Scientist: The target is a bacterial four helix bundle protein: MTRLDKLRSRYLQDSLPVRLGGLAANLARVASFSKHDGHRDAVSATLQESKWFIEWIAADMGRSDSAELVRLQVRLALWQLQASKKWNDDQWRSEIAVQSEQWSQRLLKMSGLVGTVSE

The starting binder is a nanobody: QVQLVESGGGLVQPGGSLRLSCAASGRISSNSEINWVRQPPGKGLEWVSGIFLIIGYKTYADSVEGRFTIIRDNDKKMVYLQMTSLKTEDTAVYYCARTRIGRSKMSYEGQGTQVTVSS

How does it sit, numbering each chain sequentially?

Colleague: All structures and outcomes here are computed predictions, with nothing measured in a lab. The binder lies across the target's helices. Its F52, I54, I55 and Y57 cover target V18, G21, G22, A25 and L113, while its I101 rests against target A24, S104, Q105 and L108. Binder W47, T99 and M106 gather around target F33. Salt bridges join binder E33, D62 and E65 to target R29, R3 and R10, respectively.

Scientist: The first round puts F52N+S104I into the binder. Is that favourable for binding?

Colleague: It is predicted to be strongly unfavourable. Binder F52 covers target G21 and A25, and binder S104 grazes target S32, K35 and E101, but the variant cannot be placed reliably. Trading a ring for a small amide may uncover a nonpolar patch, though either substitution could be responsible. The start remains the working design.

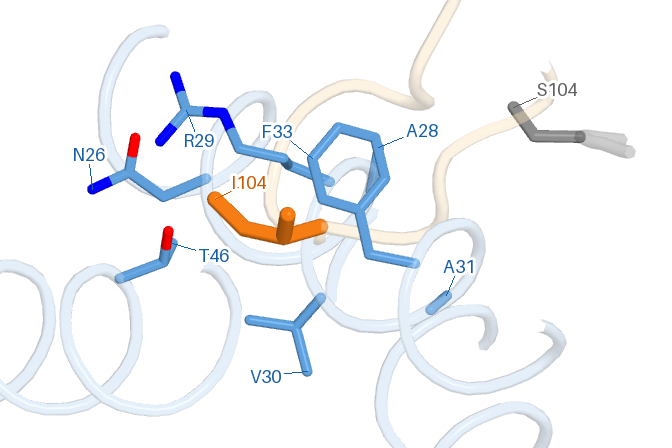
Binder S104I, laid onto the earlier pose near target A28, R29, A31 and F33, with the old side chain gray, the new one orange and target residues blue. Each close-up shows one of several predicted models, with close polar atoms joined by dashes; a bond that most other predictions lack is treated as absent in the text.

Scientist: What does K105D+M106L do to binding?

Colleague: It greatly enhances predicted binding, and both substitutions enter the working design. Where K105 only skims target S32, D105 makes a backbone hydrogen bond to it. L106 keeps methionine's contact with target F33 and exchanges target H39 for S32 and H36. Binder G102 also gains a backbone hydrogen bond to target S104. The loop seems better seated, but neither substitution can be credited alone.

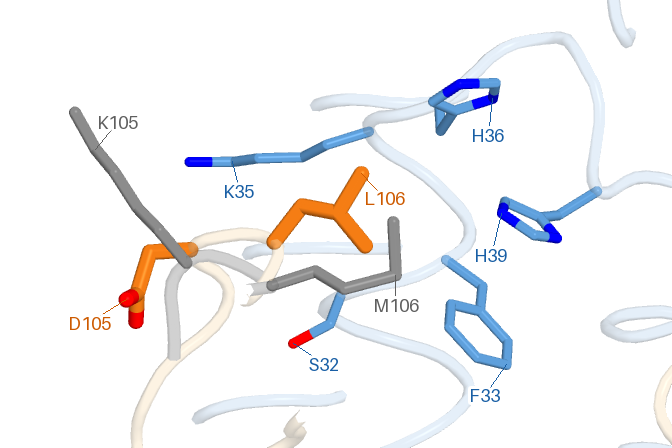
Binder K105D+M106L beside target S32, F33, K35, H36 and H39.

Scientist: What happens to binding with R103S?

Colleague: It is expected to go up, so S103 is carried forward. Both arginine and serine only brush target A28, A31, S32 and E101 in this background, so the contacts do not explain the gain.

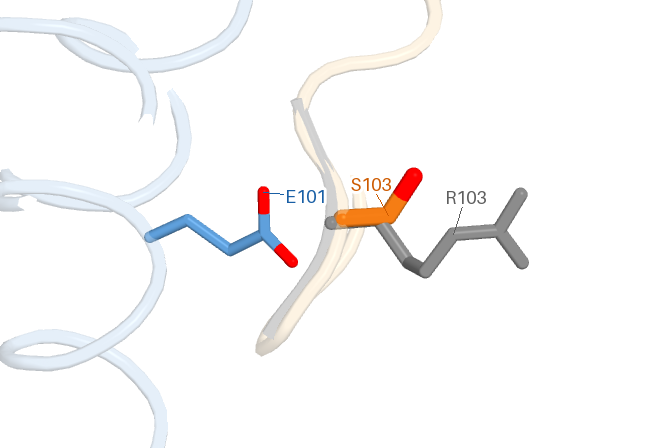
Binder R103S beside target E101.

Scientist: Is binder S104G favourable or unfavourable?

Colleague: Unfavourable, as modelled, so serine stays. It now nestles against target A31 and K35 and hydrogen bonds to target E101. Glycine replaces all that with a backbone hydrogen bond to target S32, apparently too little to make up for the side chain.

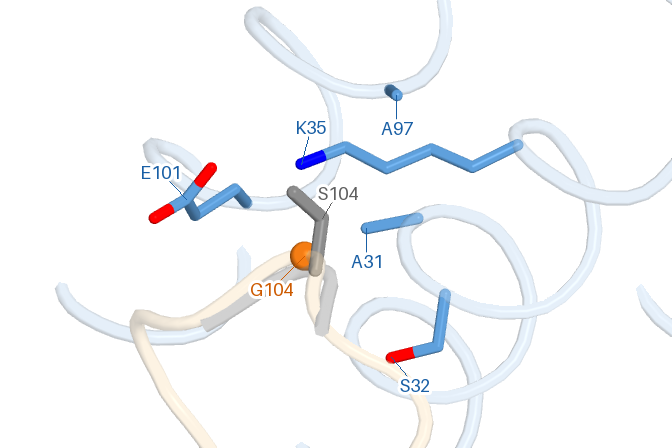
Binder S104G near target A31, S32, K35 and E101.

Scientist: How does R100Q+S104G affect binding?

Colleague: It impairs predicted binding. Binder position 100 has only glancing contact with target A28 either way. G104 makes backbone hydrogen bonds to target S32, K35 and E101, but loses serine's packing against target A31 and K35. Extra hydrogen bonds need not compensate for a looser fit.

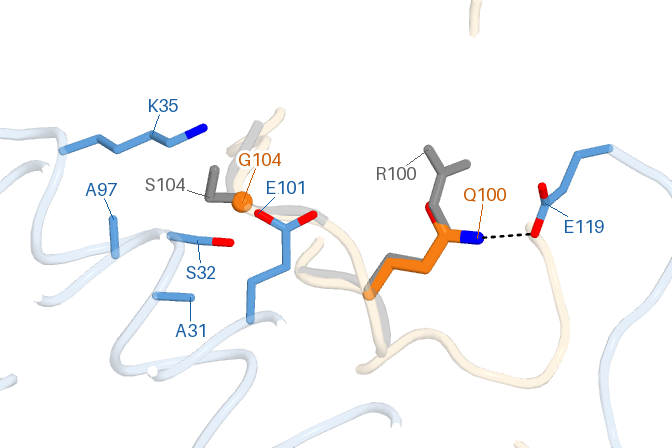
Binder R100Q+S104G with target A31, S32, K35, E101 and E119.

Scientist: And what happens with R100Q alone?

Colleague: Binding is expected to stay about the same, and the working design keeps R100. Glutamine, like arginine, hardly reaches target A28. That points to glycine as the cause of the previous round's loss.

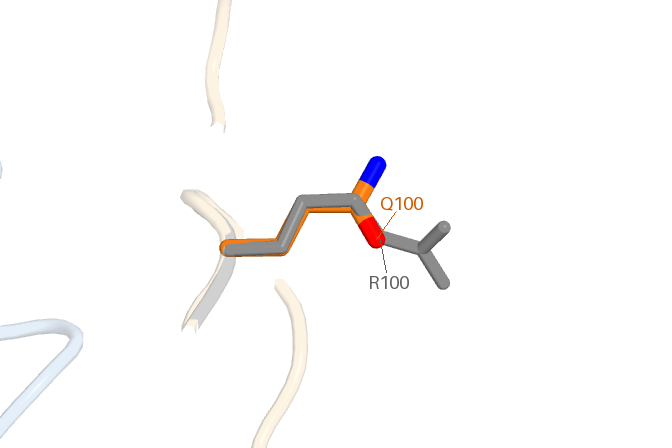
Binder R100Q, with no target residue close enough to draw.

Scientist: Does F52Y favour binding?

Colleague: No, the prediction is strongly unfavourable. Tyrosine covers target G21 and A25 as phenylalanine does, and binder I101 even gains contact with target A25 and A28. The contacts leave the loss unexplained, though the added hydroxyl may be costly to bury against such a nonpolar surface.

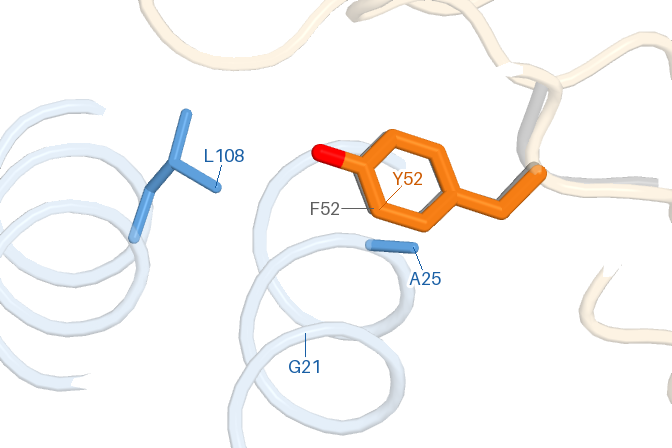
Binder F52Y beside target G21, A25 and L108.

Scientist: What does S104A+L106I do?

Colleague: It impairs modelled binding. Alanine still rests against target A31 and K35, but has no hydroxyl to bond with target E101. Isoleucine retains contact with target S32 and F33, while binder V37 loses its contact with that ring. The missing bond or the altered branching could each matter.

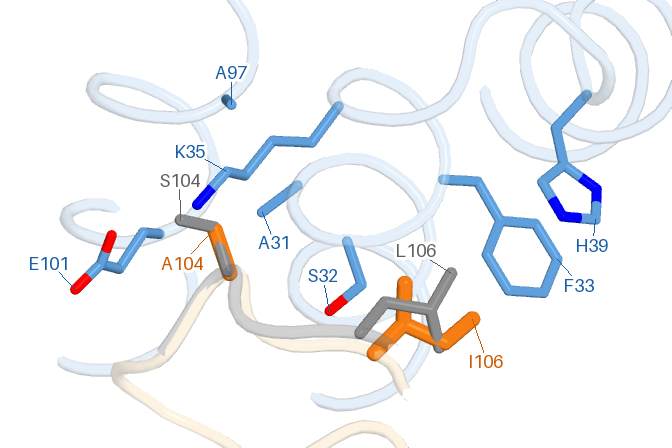
Binder S104A+L106I near target A31, S32, F33, K35 and E101.

Scientist: Where does binding go with E33D+S103D?

Colleague: Sharply down, in the prediction. The shorter D33 keeps the salt bridge to target R29, and D103 gains a backbone hydrogen bond to target E101. Binder W47 picks up target A42, and binder S104 bonds to target S32. However, binder G102 and D105 lose their backbone bonds to target S104 and S32. A negative charge near target E101 may rearrange the loop, but the pair's effects cannot be separated.

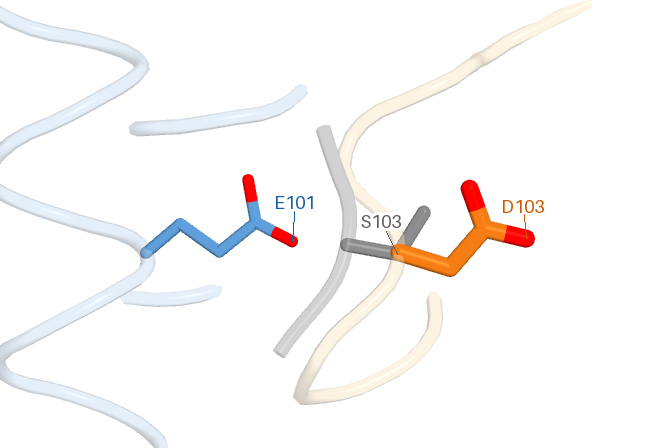
Binder S103D beside target E101.

Scientist: Is I54L favourable or unfavourable?

Colleague: It is predicted to be favourable, and L54 joins the working design. By this stage I54 only grazes target L113, whereas leucine packs against it. The two are the same size, but leucine branches farther from the backbone, which probably brings its bulk closer to this hydrophobic partner.

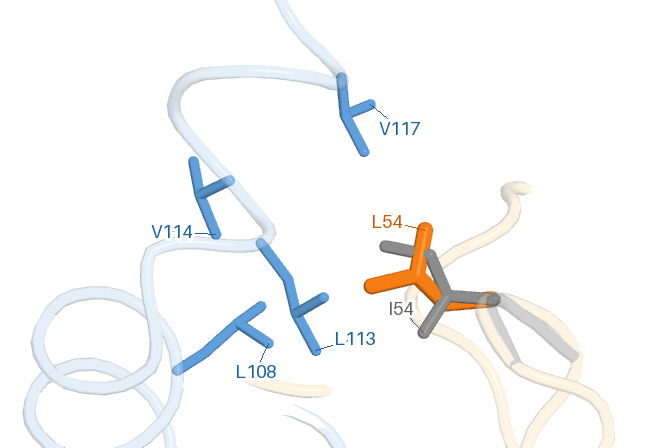
Binder I54L near target L108, L113, V114 and V117.

Scientist: What does T99W do to binding?

Colleague: It severely impairs predicted binding. Threonine fits against target R29, S32 and F33, while the tryptophan variant has no dependable placement. The large double ring probably overfills the space.

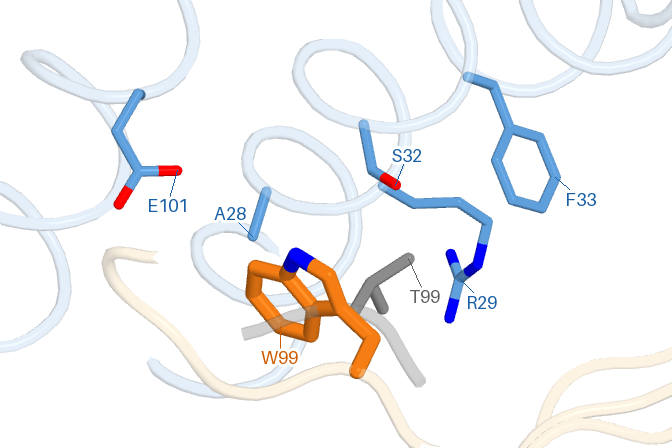
Binder T99W with target A28, R29, S32 and F33.

Scientist: What happens in the I55Q variant?

Colleague: Binding is expected to fall steeply. Isoleucine contacts target V18, G21 and L113. Glutamine finds no consistent partner, and the binder adopts a different pose. This suggests that a hydrophobic side chain here helps anchor the whole arrangement.

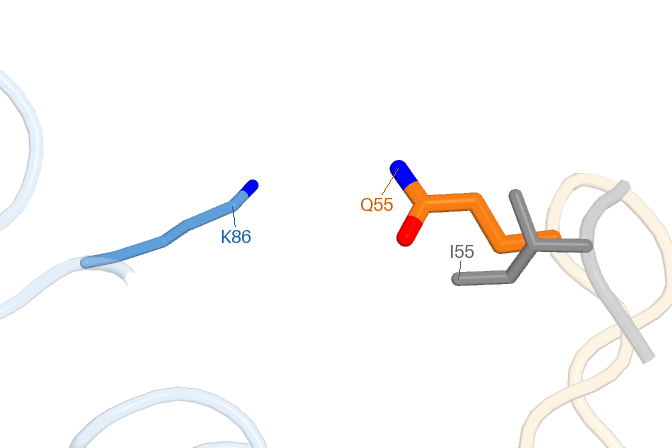
Binder I55Q near target K86, with the old binder laid onto the new pose.

Scientist: Is G102V favourable for binding?

Colleague: It is computed to be very unfavourable. Glycine's backbone hydrogen bonds to target S104, and with valine no trustworthy pose emerges. The loop may need glycine's lack of bulk, or backbone angles that valine adopts poorly.

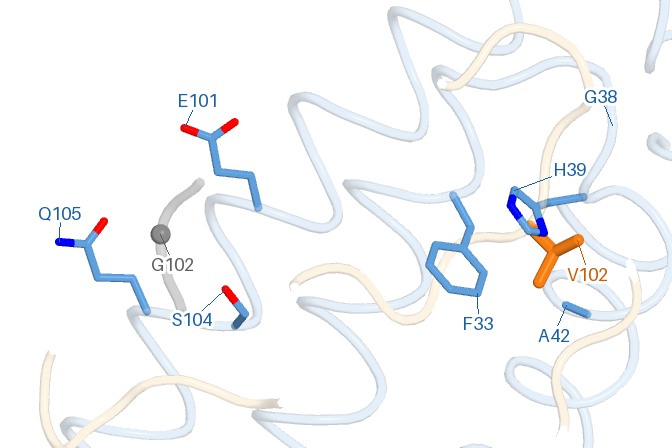
Binder G102V, laid onto the earlier pose, with target F33, H39, E101, S104 and Q105.

Scientist: How does E33Y+I55V affect binding?

Colleague: It greatly weakens modelled binding. Y33 lies against target A25 and R29, but offers the arginine a hydrogen bond in place of a salt bridge. Binder N35 and T99 also lose their contacts with target R29. V55 keeps target V18 and L113 but loses G21, while binder Y57 gains target F53. Both the disturbed arginine site and the smaller hydrophobic side chain are plausible causes.

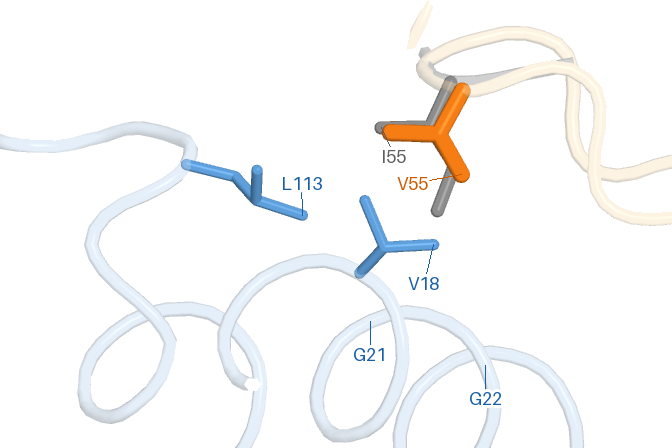
Binder I55V beside target V18, G21, G22 and L113.

Scientist: What happens to binding with F52I+I101F?

Colleague: It is predicted to drop sharply. In the working design, F52 covers target G21, A25 and L108, and I101 meets target A24, S104, Q105 and L108. The variant's position is too uncertain to assign contacts. Both substitutions are hydrophobic, so shape seems to matter at one site or both.

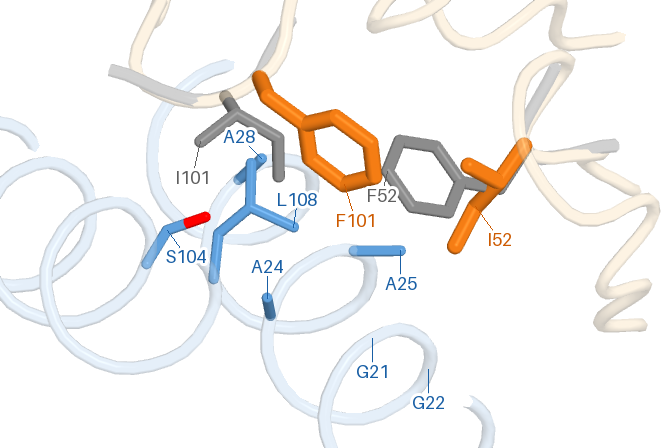
Binder F52I+I101F near target G21, A24, A25, S104 and L108.

Scientist: Is T99F+S104F favourable or unfavourable?

Colleague: Strongly unfavourable, as modelled. F99 keeps threonine's partners and adds target A28. F104 leaves target A31 and K35 for A28 and E101, trading serine's hydrogen bond for a backbone bond to target S32. Binder Y57 gains target F53, but binder N35 loses its bond to target R29, and binder I101 shifts from target A24 and S104 to A28. Together, the rings seem to displace their neighbours.

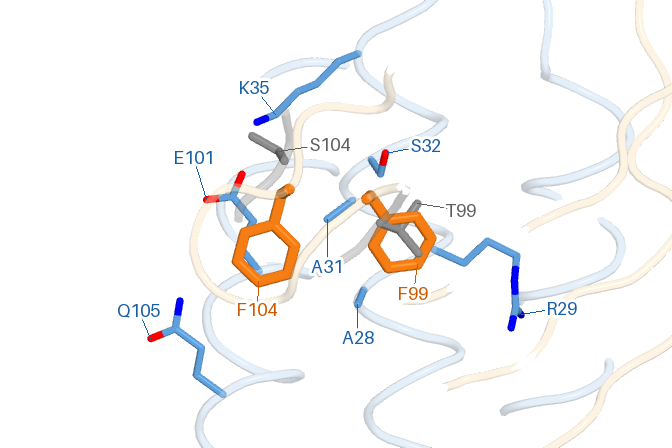
Binder T99F+S104F with target A28, R29, A31, S32, K35 and E101.

Scientist: What does G102K do to binding?

Colleague: It badly impairs predicted binding. Glycine bonds through its backbone to target S104, whereas the lysine variant cannot be positioned with confidence. A flexible, charged side chain fares like valine, suggesting that this spot suits having none.

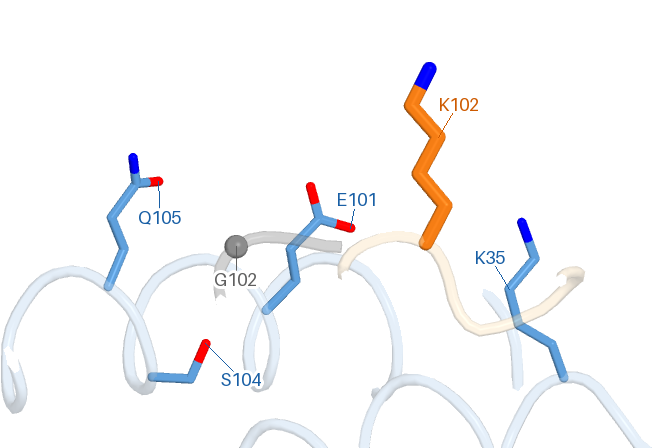
Binder G102K, laid onto the earlier pose, near target K35, E101, S104 and Q105.

Scientist: What happens with R100F?

Colleague: Binding is expected to go down a long way. Neither residue does more than brush target A28, yet the hydrogen bonds from binder G102 to target S104 and from binder S104 to target E101 disappear. Since glutamine is tolerated here, losing the charge is an unlikely cause. The ring may instead reshape the loop.

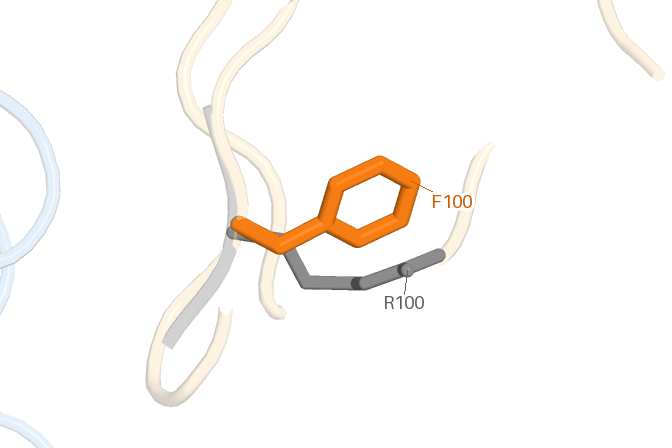
Binder R100F, with no target residue near enough to show.

Scientist: With L54 in place, is binder S104G favourable?

Colleague: It is again predicted to be unfavourable. Glycine makes a backbone hydrogen bond to target K35, but gives up packing against target A31 and K35 and the bond to target E101. Serine's small polar side chain appears useful in both backgrounds.

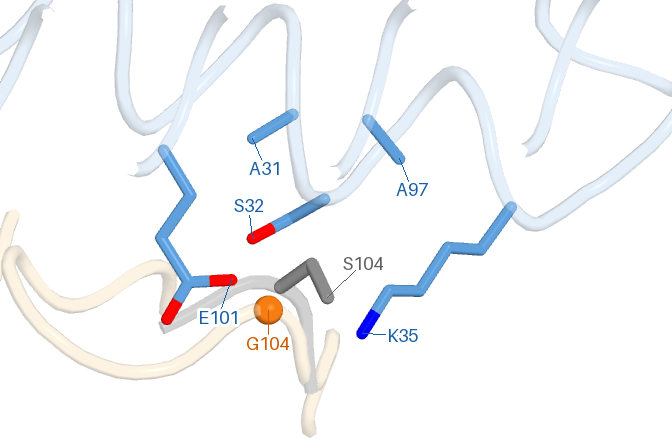
Binder S104G beside target A31, S32, K35 and E101.

Scientist: Which design comes out best overall?

Colleague: The one carrying I54L+R103S+K105D+M106L, which has a confidently modelled interface and is predicted to bind far better than the start: QVQLVESGGGLVQPGGSLRLSCAASGRISSNSEINWVRQPPGKGLEWVSGIFLLIGYKTYADSVEGRFTIIRDNDKKMVYLQMTSLKTEDTAVYYCARTRIGSSDLSYEGQGTQVTVSS

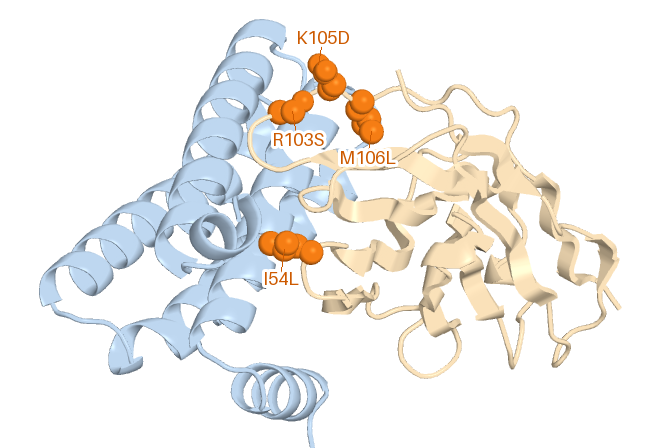
The whole final complex, with the target pale blue, the binder pale orange and side chains that differ from the start as orange spheres.

Scientist: So what does this target want from a binder?

Colleague: The predictions favour well-fitted hydrophobic side chains over target V18, G21, A24, A25, L108 and L113, supplied by binder F52, L54, I55 and I101. Around target R29, they favour an acidic E33, with hydrogen bonds from binder N35 and T59 and a compact T99 alongside. Binder V37, W47 and L106 surround target F33. Binder D62 and E65 keep their salt bridges to target R3 and R10, although no round tests them.

In the binder's long loop, the preference is for small residues that hydrogen bond: G102 to target S104, S104 to target E101, and D105 to target S32. Serine is also preferred to arginine at binder 103.

The predictions disfavour added polarity at binder 52 or 55, large rings at 99 or 100, side chains at 102, and losing the serine at 104. Extra contacts alone are a poor guide, because several variants gain some and still fare worse.